The target is Spt4, a transcription elongation factor that works in partnership with Spt5. The starting design is an antibody Fv, a heavy chain (H:) paired with a light chain (L:), and it has no settled place on the target: the model cannot dock it with confidence, so none of its residues can be assigned a partner. Every structure and every outcome described here is computed, and nothing has been measured at the bench. Residues are numbered sequentially along each chain as shown, not by an antibody numbering scheme.

Target, Spt4: MAAKKPSACGECHLVLADGVDQCPRHPSSRVSSDWNGYVIIMQPNRSEIAKRLQVELPGKYALKVNIN

Starting design: VH: QVQLVQSGAEVKKPGSSVKVSCKASGGSISDYAIGWVRQAPGQGLEWVGSVIAMFGITNYARKFQGRVTITADKSSNIAYMELTSLRFEDTAVYYCARAGSIATDYDGNVVFIGIDVWGQGTTVTVSS VL: QSALTQPPSASGSPGQSVTISCTGTYNDIGRYDFVSWYQQHAGKVPKLMIFEVSKRPSGVPDRFSGSKSGNTASLTVSGLQAEDEADYYCSSYDNSLKAEVFGGGTKLTVL

In silico complex, binder last:
Amino acid sequence: MAAKKPSACGECHLVLADGVDQCPRHPSSRVSSDWNGYVIIMQPNRSEIAKRLQVELPGKYALKVNIN
Amino acid sequence: QVQLVQSGAEVKKPGSSVKVSCKASGGSISDYAIGWVRQAPGQGLEWVGSVIAMFGITNYARKFQGRVTITADKSSNIAYMELTSLRFEDTAVYYCARAGSIATDYDGNVVFIGIDVWGQGTTVTVSS
Amino acid sequence: QSALTQPPSASGSPGQSVTISCTGTYNDIGRYDFVSWYQQHAGKVPKLMIFEVSKRPSGVPDRFSGSKSGNTASLTVSGLQAEDEADYYCSSYDNSLKAEVFGGGTKLTVL
């Protein structure tokens, strides 16, 4: 049962797979399960949102990540 | 716990304009996408358009392009929808709504894929 | 006019299962996994029941499930209860219109 919200990277906002607690792109960055909203980016090179988030790979990205 | 509270009912004449407000509390409109959906009396739901305040991105359904302007004021935490050149068929309840989930299509356009918070609705009646 | 076709009504007895269909085209339901379902009780605002075809938001009972096959999405309500009586709307993204579209709605009656 997926009762637990996955974590997101505090730096690039990537929503991580279940059970993953380290961002593969930013291994030293903090991750948090306290995040709001998300965007699914299919074509980063065509997406204004991807440009604004400074991401180059398809994926699921949180809109806001709260790091404590 | 985000709540969306909309401005009150409006009665308008054909050819005029209406501007509906949507104030968010319990969270910032910059954290989410805000969309607008209408429902004519006895009818189903119809998409109007959206704004993503964080990025300044708007998207309007083709039917409304040229007549609708959707904006967000991050400092007041209020989103607005203005519909011009009103017609009798624009009579409807207009909802503002928050999407917790959005996506892009294969051309990079913004898509709302889940509307999880709805305002109480604003009734707009167009009559002479 | 709705771009997505739903039956105008559906019914079932308490404890039974009912499936509501939502048929679109290759340019909407068939193209993306962006199907959502909304419940609307009379006089109330809509409530999100299913998103991304089959995902349930927190607080939605697991007796509500969603699926799709080809250009048709389905909402299944199992273990019907009186409180499930409402209008149900599907939605998807239409690639040719570049906009979200809704089905015409299905009135579910619990007998």

The first round tries H:D31→E + H:G100→L + H:S101→D, one substitution in the first heavy-chain loop and two in the third. Together they are predicted to be harmless, with no real change in rank, and the best design so far stays as it is. Neither version settles on the target, so there are no contacts with which to judge the longer acid at 31, the bulkier side chain at 100 or the new charge at 101.

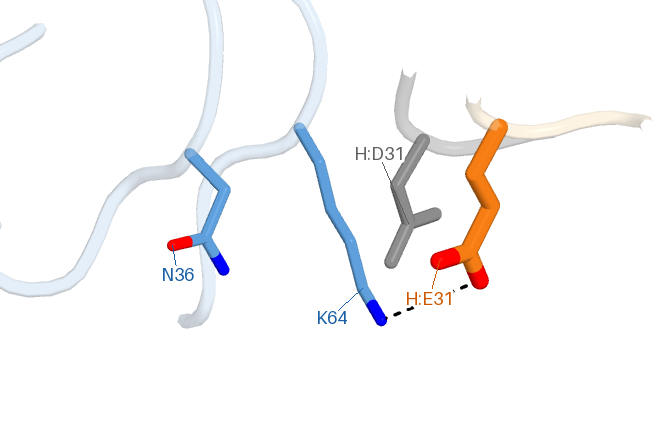
Close-up of H:D31→E near target residues N36 and K64, with the old side chain in gray, the new one in orange and the target's residues in blue. The close-ups each come from a single predicted structure, whose polar contacts are dashed; the text counts only contacts that most of the models share.

The next round takes H:Y106→F + H:D107→L, both in the third heavy-chain loop. This pair also performs about level with the best design so far and is not carried forward. F106 now rests against target Q43, while L107 only grazes target R46. Leucine has no charge to offer an arginine, which may be why that second contact is so thin.

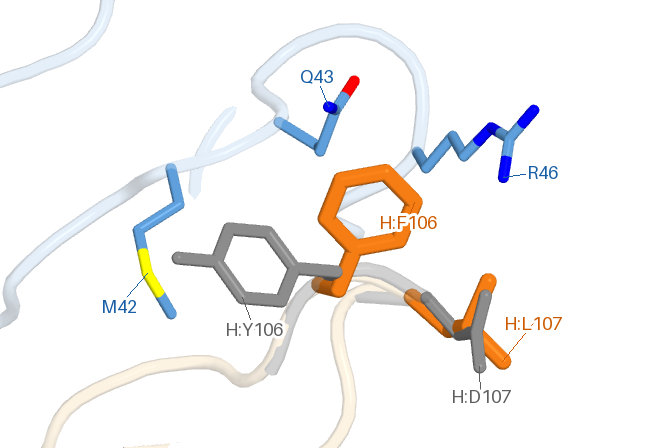
Close-up of H:Y106→F and H:D107→L near target residues M42, Q43 and R46.

Now come H:Y32→F + H:S101→T + H:Y106→L, the first of them in the first heavy-chain loop and the others in the third. The trio underperforms in silico, and the best design so far is kept. The binder has no reliable placement before or after, so the contacts cannot say which substitution does the harm.

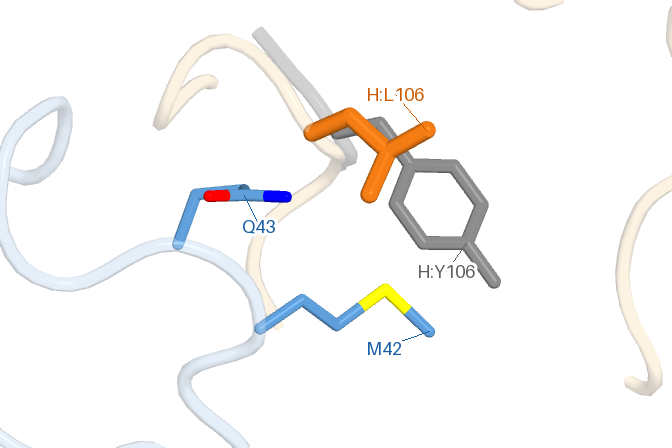
Close-up of H:Y106→L near target residues M42 and Q43.

Three neighbors in the third heavy-chain loop change in the following round: H:S101→N + H:I102→L + H:T104→E. The combination outperforms the best design so far by a large margin in silico and replaces it. The loop now has a confident place beside a target strand. N101 leans on Y38. L102 bonds backbone to backbone with Y38 and I40 while its side chain covers V39 and L63. E104 pairs its backbone with I40, lies against V39 and I41, and hydrogen-bonds to S47. A plausible reading is that greasy leucine suits V39 and L63 while polar glutamate suits S47, though the three arrive together and their shares cannot be separated.

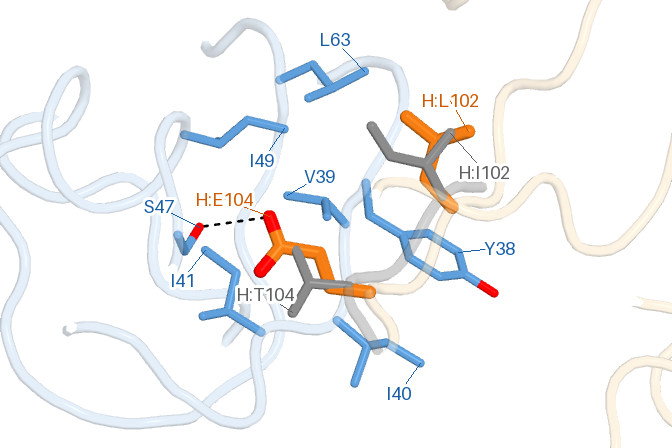
Close-up of H:T104→E and H:I102→L near target residues Y38, V39, I40, I41, S47, I49 and L63.

From this new base, H:D105→Q is tried alone, exchanging an acid for a neutral side chain of similar character in the same loop. It is predicted to be strongly harmful and is dropped. D105 itself only brushes target M42, and Q105 holds no steady contact, so the direct loss is small. The larger changes are next door: E104 no longer lies against V39, and the salt bridge between H:D107 and target R46 disappears. The acid at 105 may help the loop keep its shape, but the contacts do not prove it.

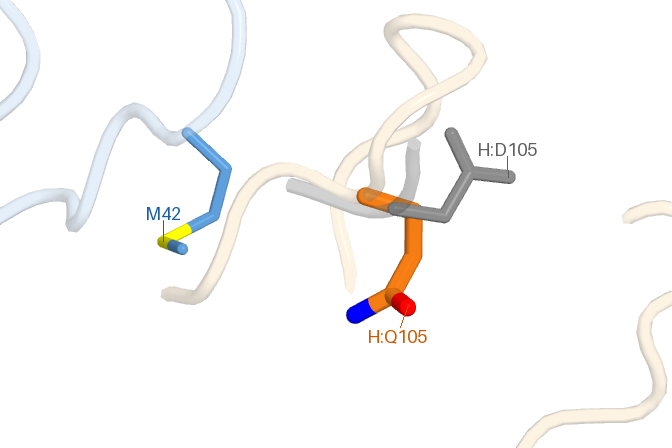
Close-up of H:D105→Q near target residue M42.

The next set is H:F55→L + H:N101→D + H:L102→I, reaching into the second heavy-chain loop as well as the third. It falls far behind the best design so far, which stands. Before the change, F55 packs on I49, R52 and L53 and its backbone hydrogen-bonds to R52, while N101 and L102 hold the strand at Y38 through I40. Afterward the model has no dependable placement for any of the three. Losing the aromatic ring at 55 could contribute, but nothing here separates it from the other two.

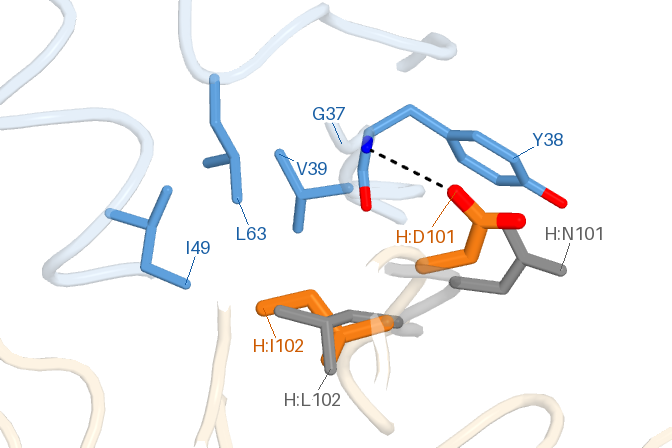
Close-up of H:L102→I and H:N101→D near target residues G37, Y38, V39, I49 and L63.

A single substitution follows, H:I113→L, near the far end of the third heavy-chain loop. It outperforms the best design so far in silico and is carried forward. The visible difference is modest: I113 just meets target Y38, and L113 lightly touches both Y38 and I40. Two side chains of equal greasiness but different branching reach slightly different neighbors, and that small gain in reach is only a partial explanation.

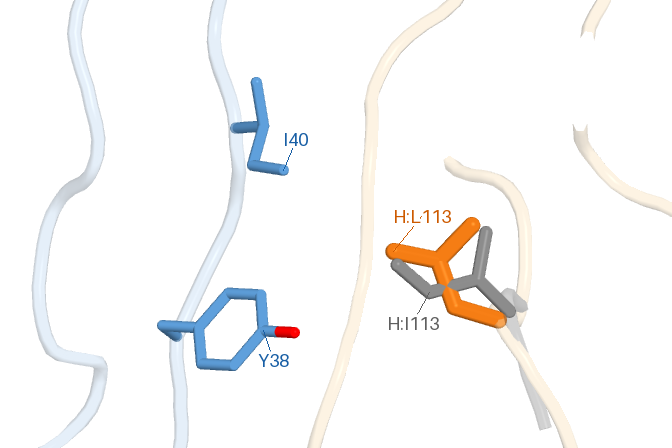
Close-up of H:I113→L near target residues Y38 and I40.

H:A103→G then removes the one small side chain at the center of the loop. The prediction is essentially neutral, and alanine is retained. A103 makes only light contact with V39 and I40; G103 keeps just the touch on I40, while H:L113 settles more firmly against that same residue. Little was resting on the methyl group, so little seems to be lost.

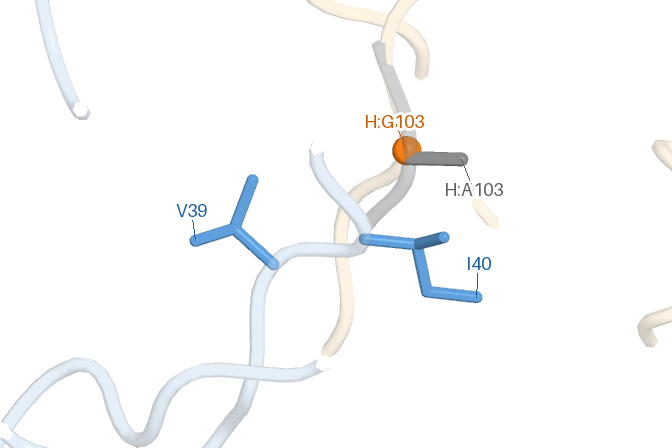
Close-up of H:A103→G near target residues V39 and I40.

H:A33→S + H:G100→I comes next, pairing a first-loop position with one at the start of the third-loop contact region. The pair is predicted to be helpful, and both substitutions join the best design so far. Neither explains itself directly: residue 33 has no steady target contact in either form, and residue 100 keeps the same backbone-to-backbone bond with Y38. The gains are elsewhere, where H:F55 now also packs on L63 and the side chain of H:N101 hydrogen-bonds to the backbone of Y38. How the two substitutions bring this about, and in what proportion, stays open.

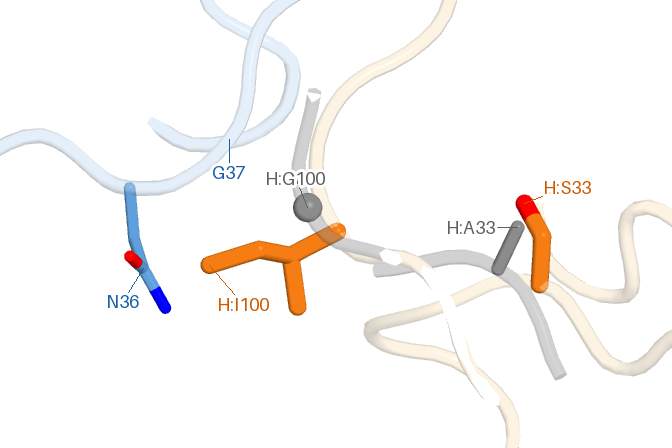
Close-up of H:G100→I and H:A33→S near target residues N36 and G37.

Three third-loop positions are then altered at once, H:N101→D + H:L102→I + H:E104→V. The result is a steep predicted loss, and the best design so far is unchanged. N101 had its bond to the backbone of Y38, L102 its hold on the strand and on V39 and L63, and E104 its hydrogen bond to S47; now no confident placement remains. Valine's side chain cannot hydrogen-bond to S47, which may be part of the cost, but the blame is shared among three changes.

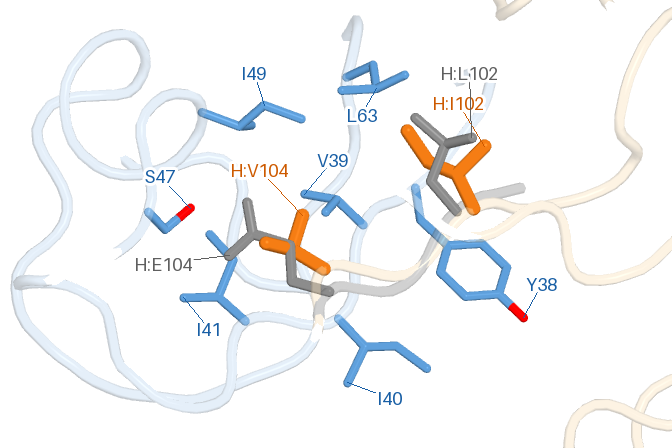
Close-up of H:E104→V and H:L102→I near target residues Y38, V39, I40, I41, S47, I49 and L63.

The following round spans both chains: H:L102→Y + H:D107→E + L:F34→L. It underperforms badly in silico and is set aside. The old L102 sits on V39 and L63, D107 forms a salt bridge with R46, and L:F34 only skims M42; with the new trio, the binder loses its confident placement. Since glutamate keeps the negative charge at 107, the bulkier, more polar tyrosine at 102 is a reasonable suspect, but not a proven one.

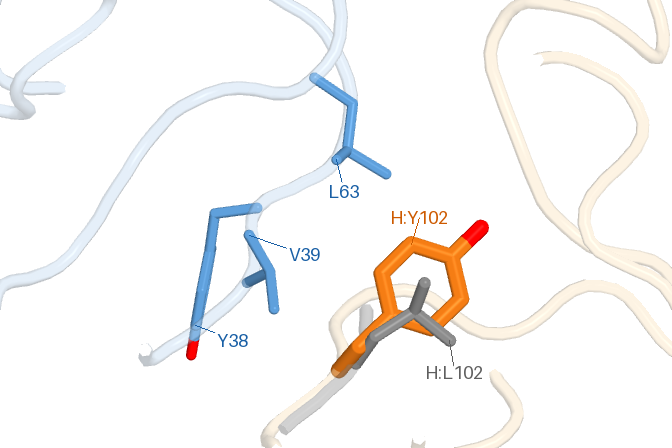
Close-up of H:L102→Y near target residues Y38, V39 and L63.

Next are H:F55→M + H:A103→I + H:Y106→T. They are predicted to be severely harmful as a group, so the best design so far holds. F55 had been packing on I49, R52 and L63, and Y106 on M42 and Q43, with a backbone hydrogen bond to R46. None of that can be placed reliably afterward. Two aromatic rings vanish together, a likely but unseparated cause.

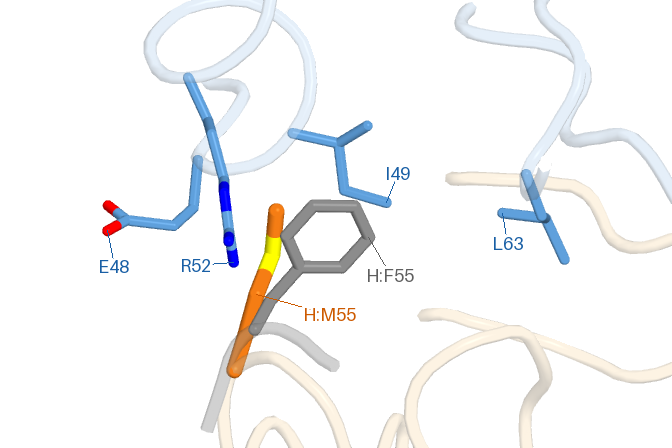
Close-up of H:F55→M near target residues E48, I49, R52 and L63.

H:N101→R + H:L102→R puts two positive charges side by side in the third loop. The predicted drop is again large, and neither arginine is kept. This time the binder stays docked. R101 still lies against Y38 but loses the side-chain bond to its backbone; R102 keeps the strand pairing, covers V39 and L63, and even adds a side-chain bond to the backbone of Y38. On the light chain, E52 comes away from Y38, while K55 is no longer crowded by the like-charged K60. The contacts look nearly intact, so the penalty may come from pressing a charged side chain against greasy V39 and L63.

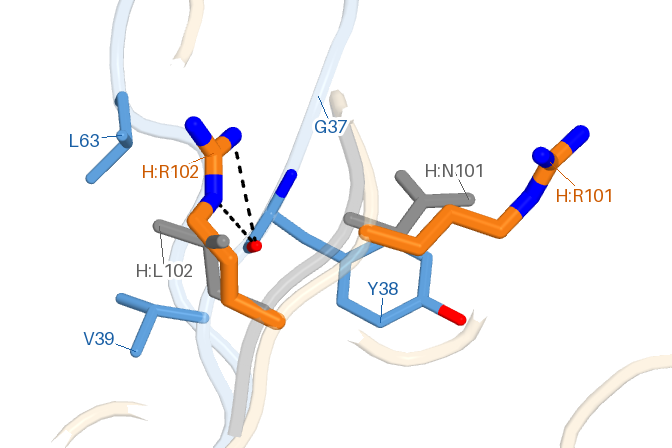
Close-up of H:L102→R and H:N101→R near target residues G37, Y38, V39 and L63.

H:F55→Y is tested alone in the second heavy-chain loop. It is predicted to be harmless, about equal to the best design so far, and phenylalanine remains. Y55 still packs on I49 and R52 and keeps its backbone bond to R52, though it gives up L63. Retaining an aromatic ring probably preserves most of what this position does.

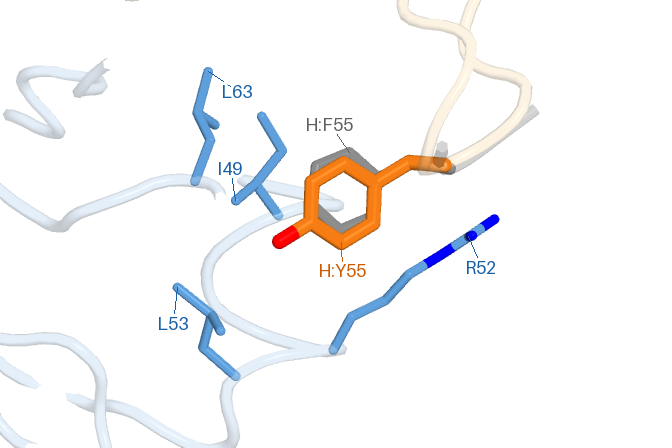
Close-up of H:F55→Y near target residues I49, R52, L53 and L63.

The third loop changes again with H:N101→M + H:A103→S + H:E104→M. In silico the set lands far below the best design so far and goes no further. The side-chain bonds from N101 to the backbone of Y38 and from E104 to S47 are gone, along with any confident placement. Methionine is a poor stand-in for either polar group, which fits the loss without dividing it among the three.

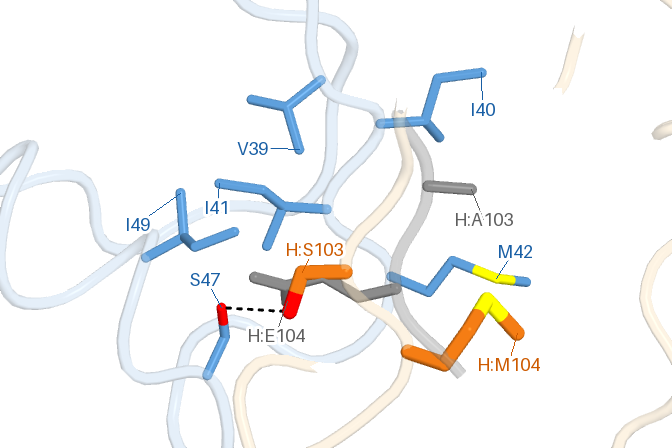
Close-up of H:E104→M and H:A103→S near target residues V39, I40, I41, M42, S47 and I49.

H:D105→R reverses the charge at a position already tried with glutamine. It is predicted to be strongly harmful, and aspartate stays. R105 keeps the same faint touch on M42, and there are even gains, with H:I100 against G37 and L:F34 against M42. Against them, H:I57 leaves E48, the backbone of H:Y106 loses its bond to R46, and H:D107 again loses its salt bridge with R46. As with glutamine, removing the acid coincides with losing that salt bridge, so the negative charge at 105 may matter indirectly.

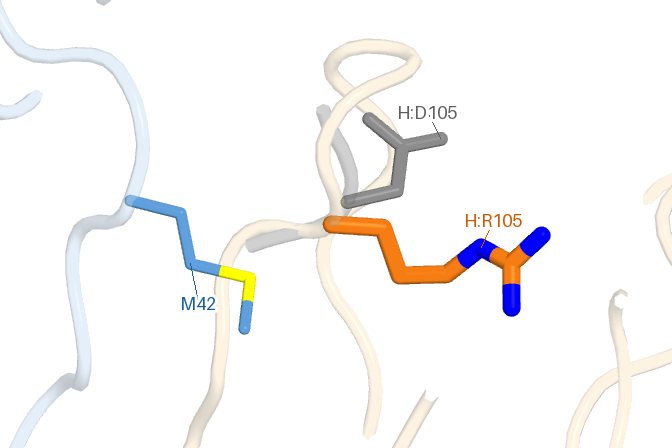
Close-up of H:D105→R near target residue M42.

H:D31→N + H:L113→G pairs the first heavy-chain loop with the end of the third. The two together fare far worse in the prediction and are not adopted. D31 forms a salt bridge with target K64; N31, having no charge, rests on N36 instead. G113 loses the light touches on Y38 and I40. The side-chain bond from H:N101 to the backbone of Y38 and the packing of L:E52 on Y38 also go, while the crowding of L:K55 and K60 eases. The lost charge pair is a natural suspect, but L113→G could weigh as much.

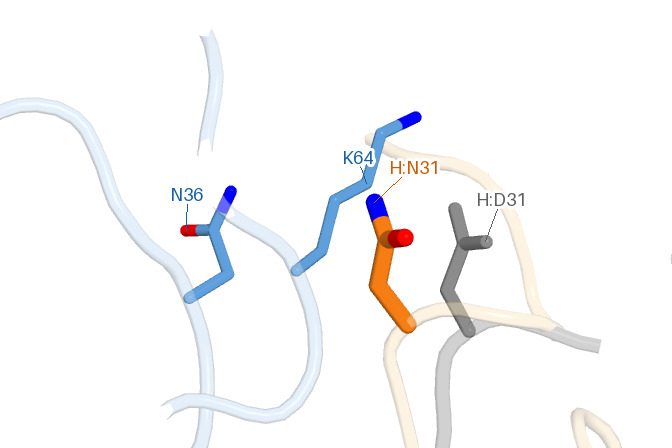
Close-up of H:D31→N near target residues N36 and K64.

H:L102→P changes one residue at the center of the strand pairing. It is predicted to be profoundly harmful, and leucine stays. L102 bonds backbone to backbone with Y38 and I40 and covers V39 and L63; with P102, no confident placement survives. Proline lacks the backbone N–H that other residues have, so it is probably ill suited to a position that relies on backbone bonding.

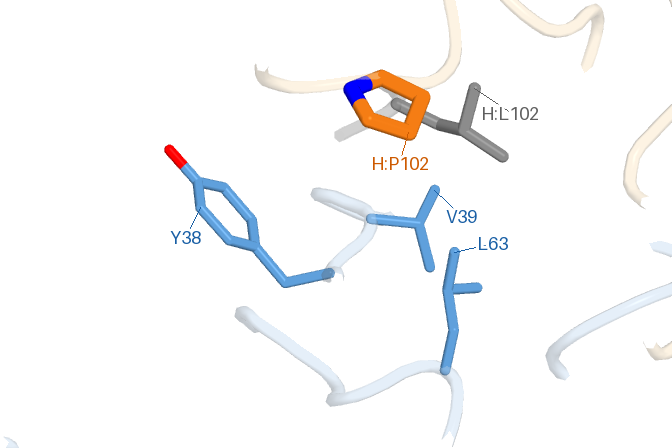
Close-up of H:L102→P near target residues Y38, V39 and L63.

The overall best is therefore the design that gained H:A33→S and H:G100→I, on top of H:S101→N, H:I102→L, H:T104→E and H:I113→L. It is predicted to be far better than the start, and its modelled interface is confident.

Final design: VH: QVQLVQSGAEVKKPGSSVKVSCKASGGSISDYSIGWVRQAPGQGLEWVGSVIAMFGITNYARKFQGRVTITADKSSNIAYMELTSLRFEDTAVYYCARAINLAEDYDGNVVFLGIDVWGQGTTVTVSS VL: QSALTQPPSASGSPGQSVTISCTGTYNDIGRYDFVSWYQQHAGKVPKLMIFEVSKRPSGVPDRFSGSKSGNTASLTVSGLQAEDEADYYCSSYDNSLKAEVFGGGTKLTVL

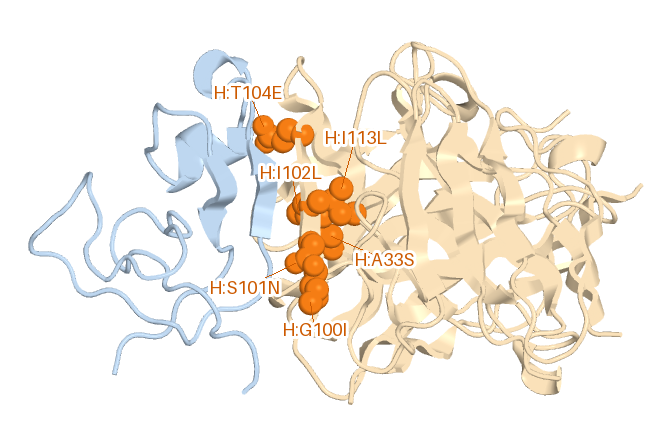
The whole final complex, with the target in pale blue, the binder in pale orange and the side chains that differ from the start as orange spheres.

What this target appears to want, as far as the predictions go, is a third heavy-chain loop that runs along its strand at Y38 to I41. Position 102 is central. The predictions favor leucine there, with its backbone free to bond to Y38 and I40 and its side chain on V39 and L63; proline alone undoes the placement, and isoleucine, tyrosine and arginine appear only in combinations that fail. At 104, glutamate suits S47, and the valine and methionine versions do poorly in company. At 101, asparagine fits the backbone of Y38, though no replacement is tested alone.

Acids matter around this core. Aspartate at 105 is favored on firmer evidence, since neutral and positive replacements each fail alone, even though its own contact is slight. D107 faces R46 and D31 faces K64, both sensible charge pairs, but their replacements in the docked design come only alongside other changes.

In the second loop, position 55 wants an aromatic ring over I49 and R52: tyrosine does as well as phenylalanine, while leucine and methionine occur only in failing groups. Y106, against M42 and Q43, is probably worth keeping for similar reasons. Leucine is favored over isoleucine at 113, and 103 tolerates glycine. The benefit of S33 and I100 is shared and unexplained. One possible weak spot remains in L:K55, which sits near the like-charged K60; no round tests a substitution there. The predictions advise against proline or charge at 102, against losing the acid at 105, and against changing several of the core loop positions at once, which costs the placement and hides the cause.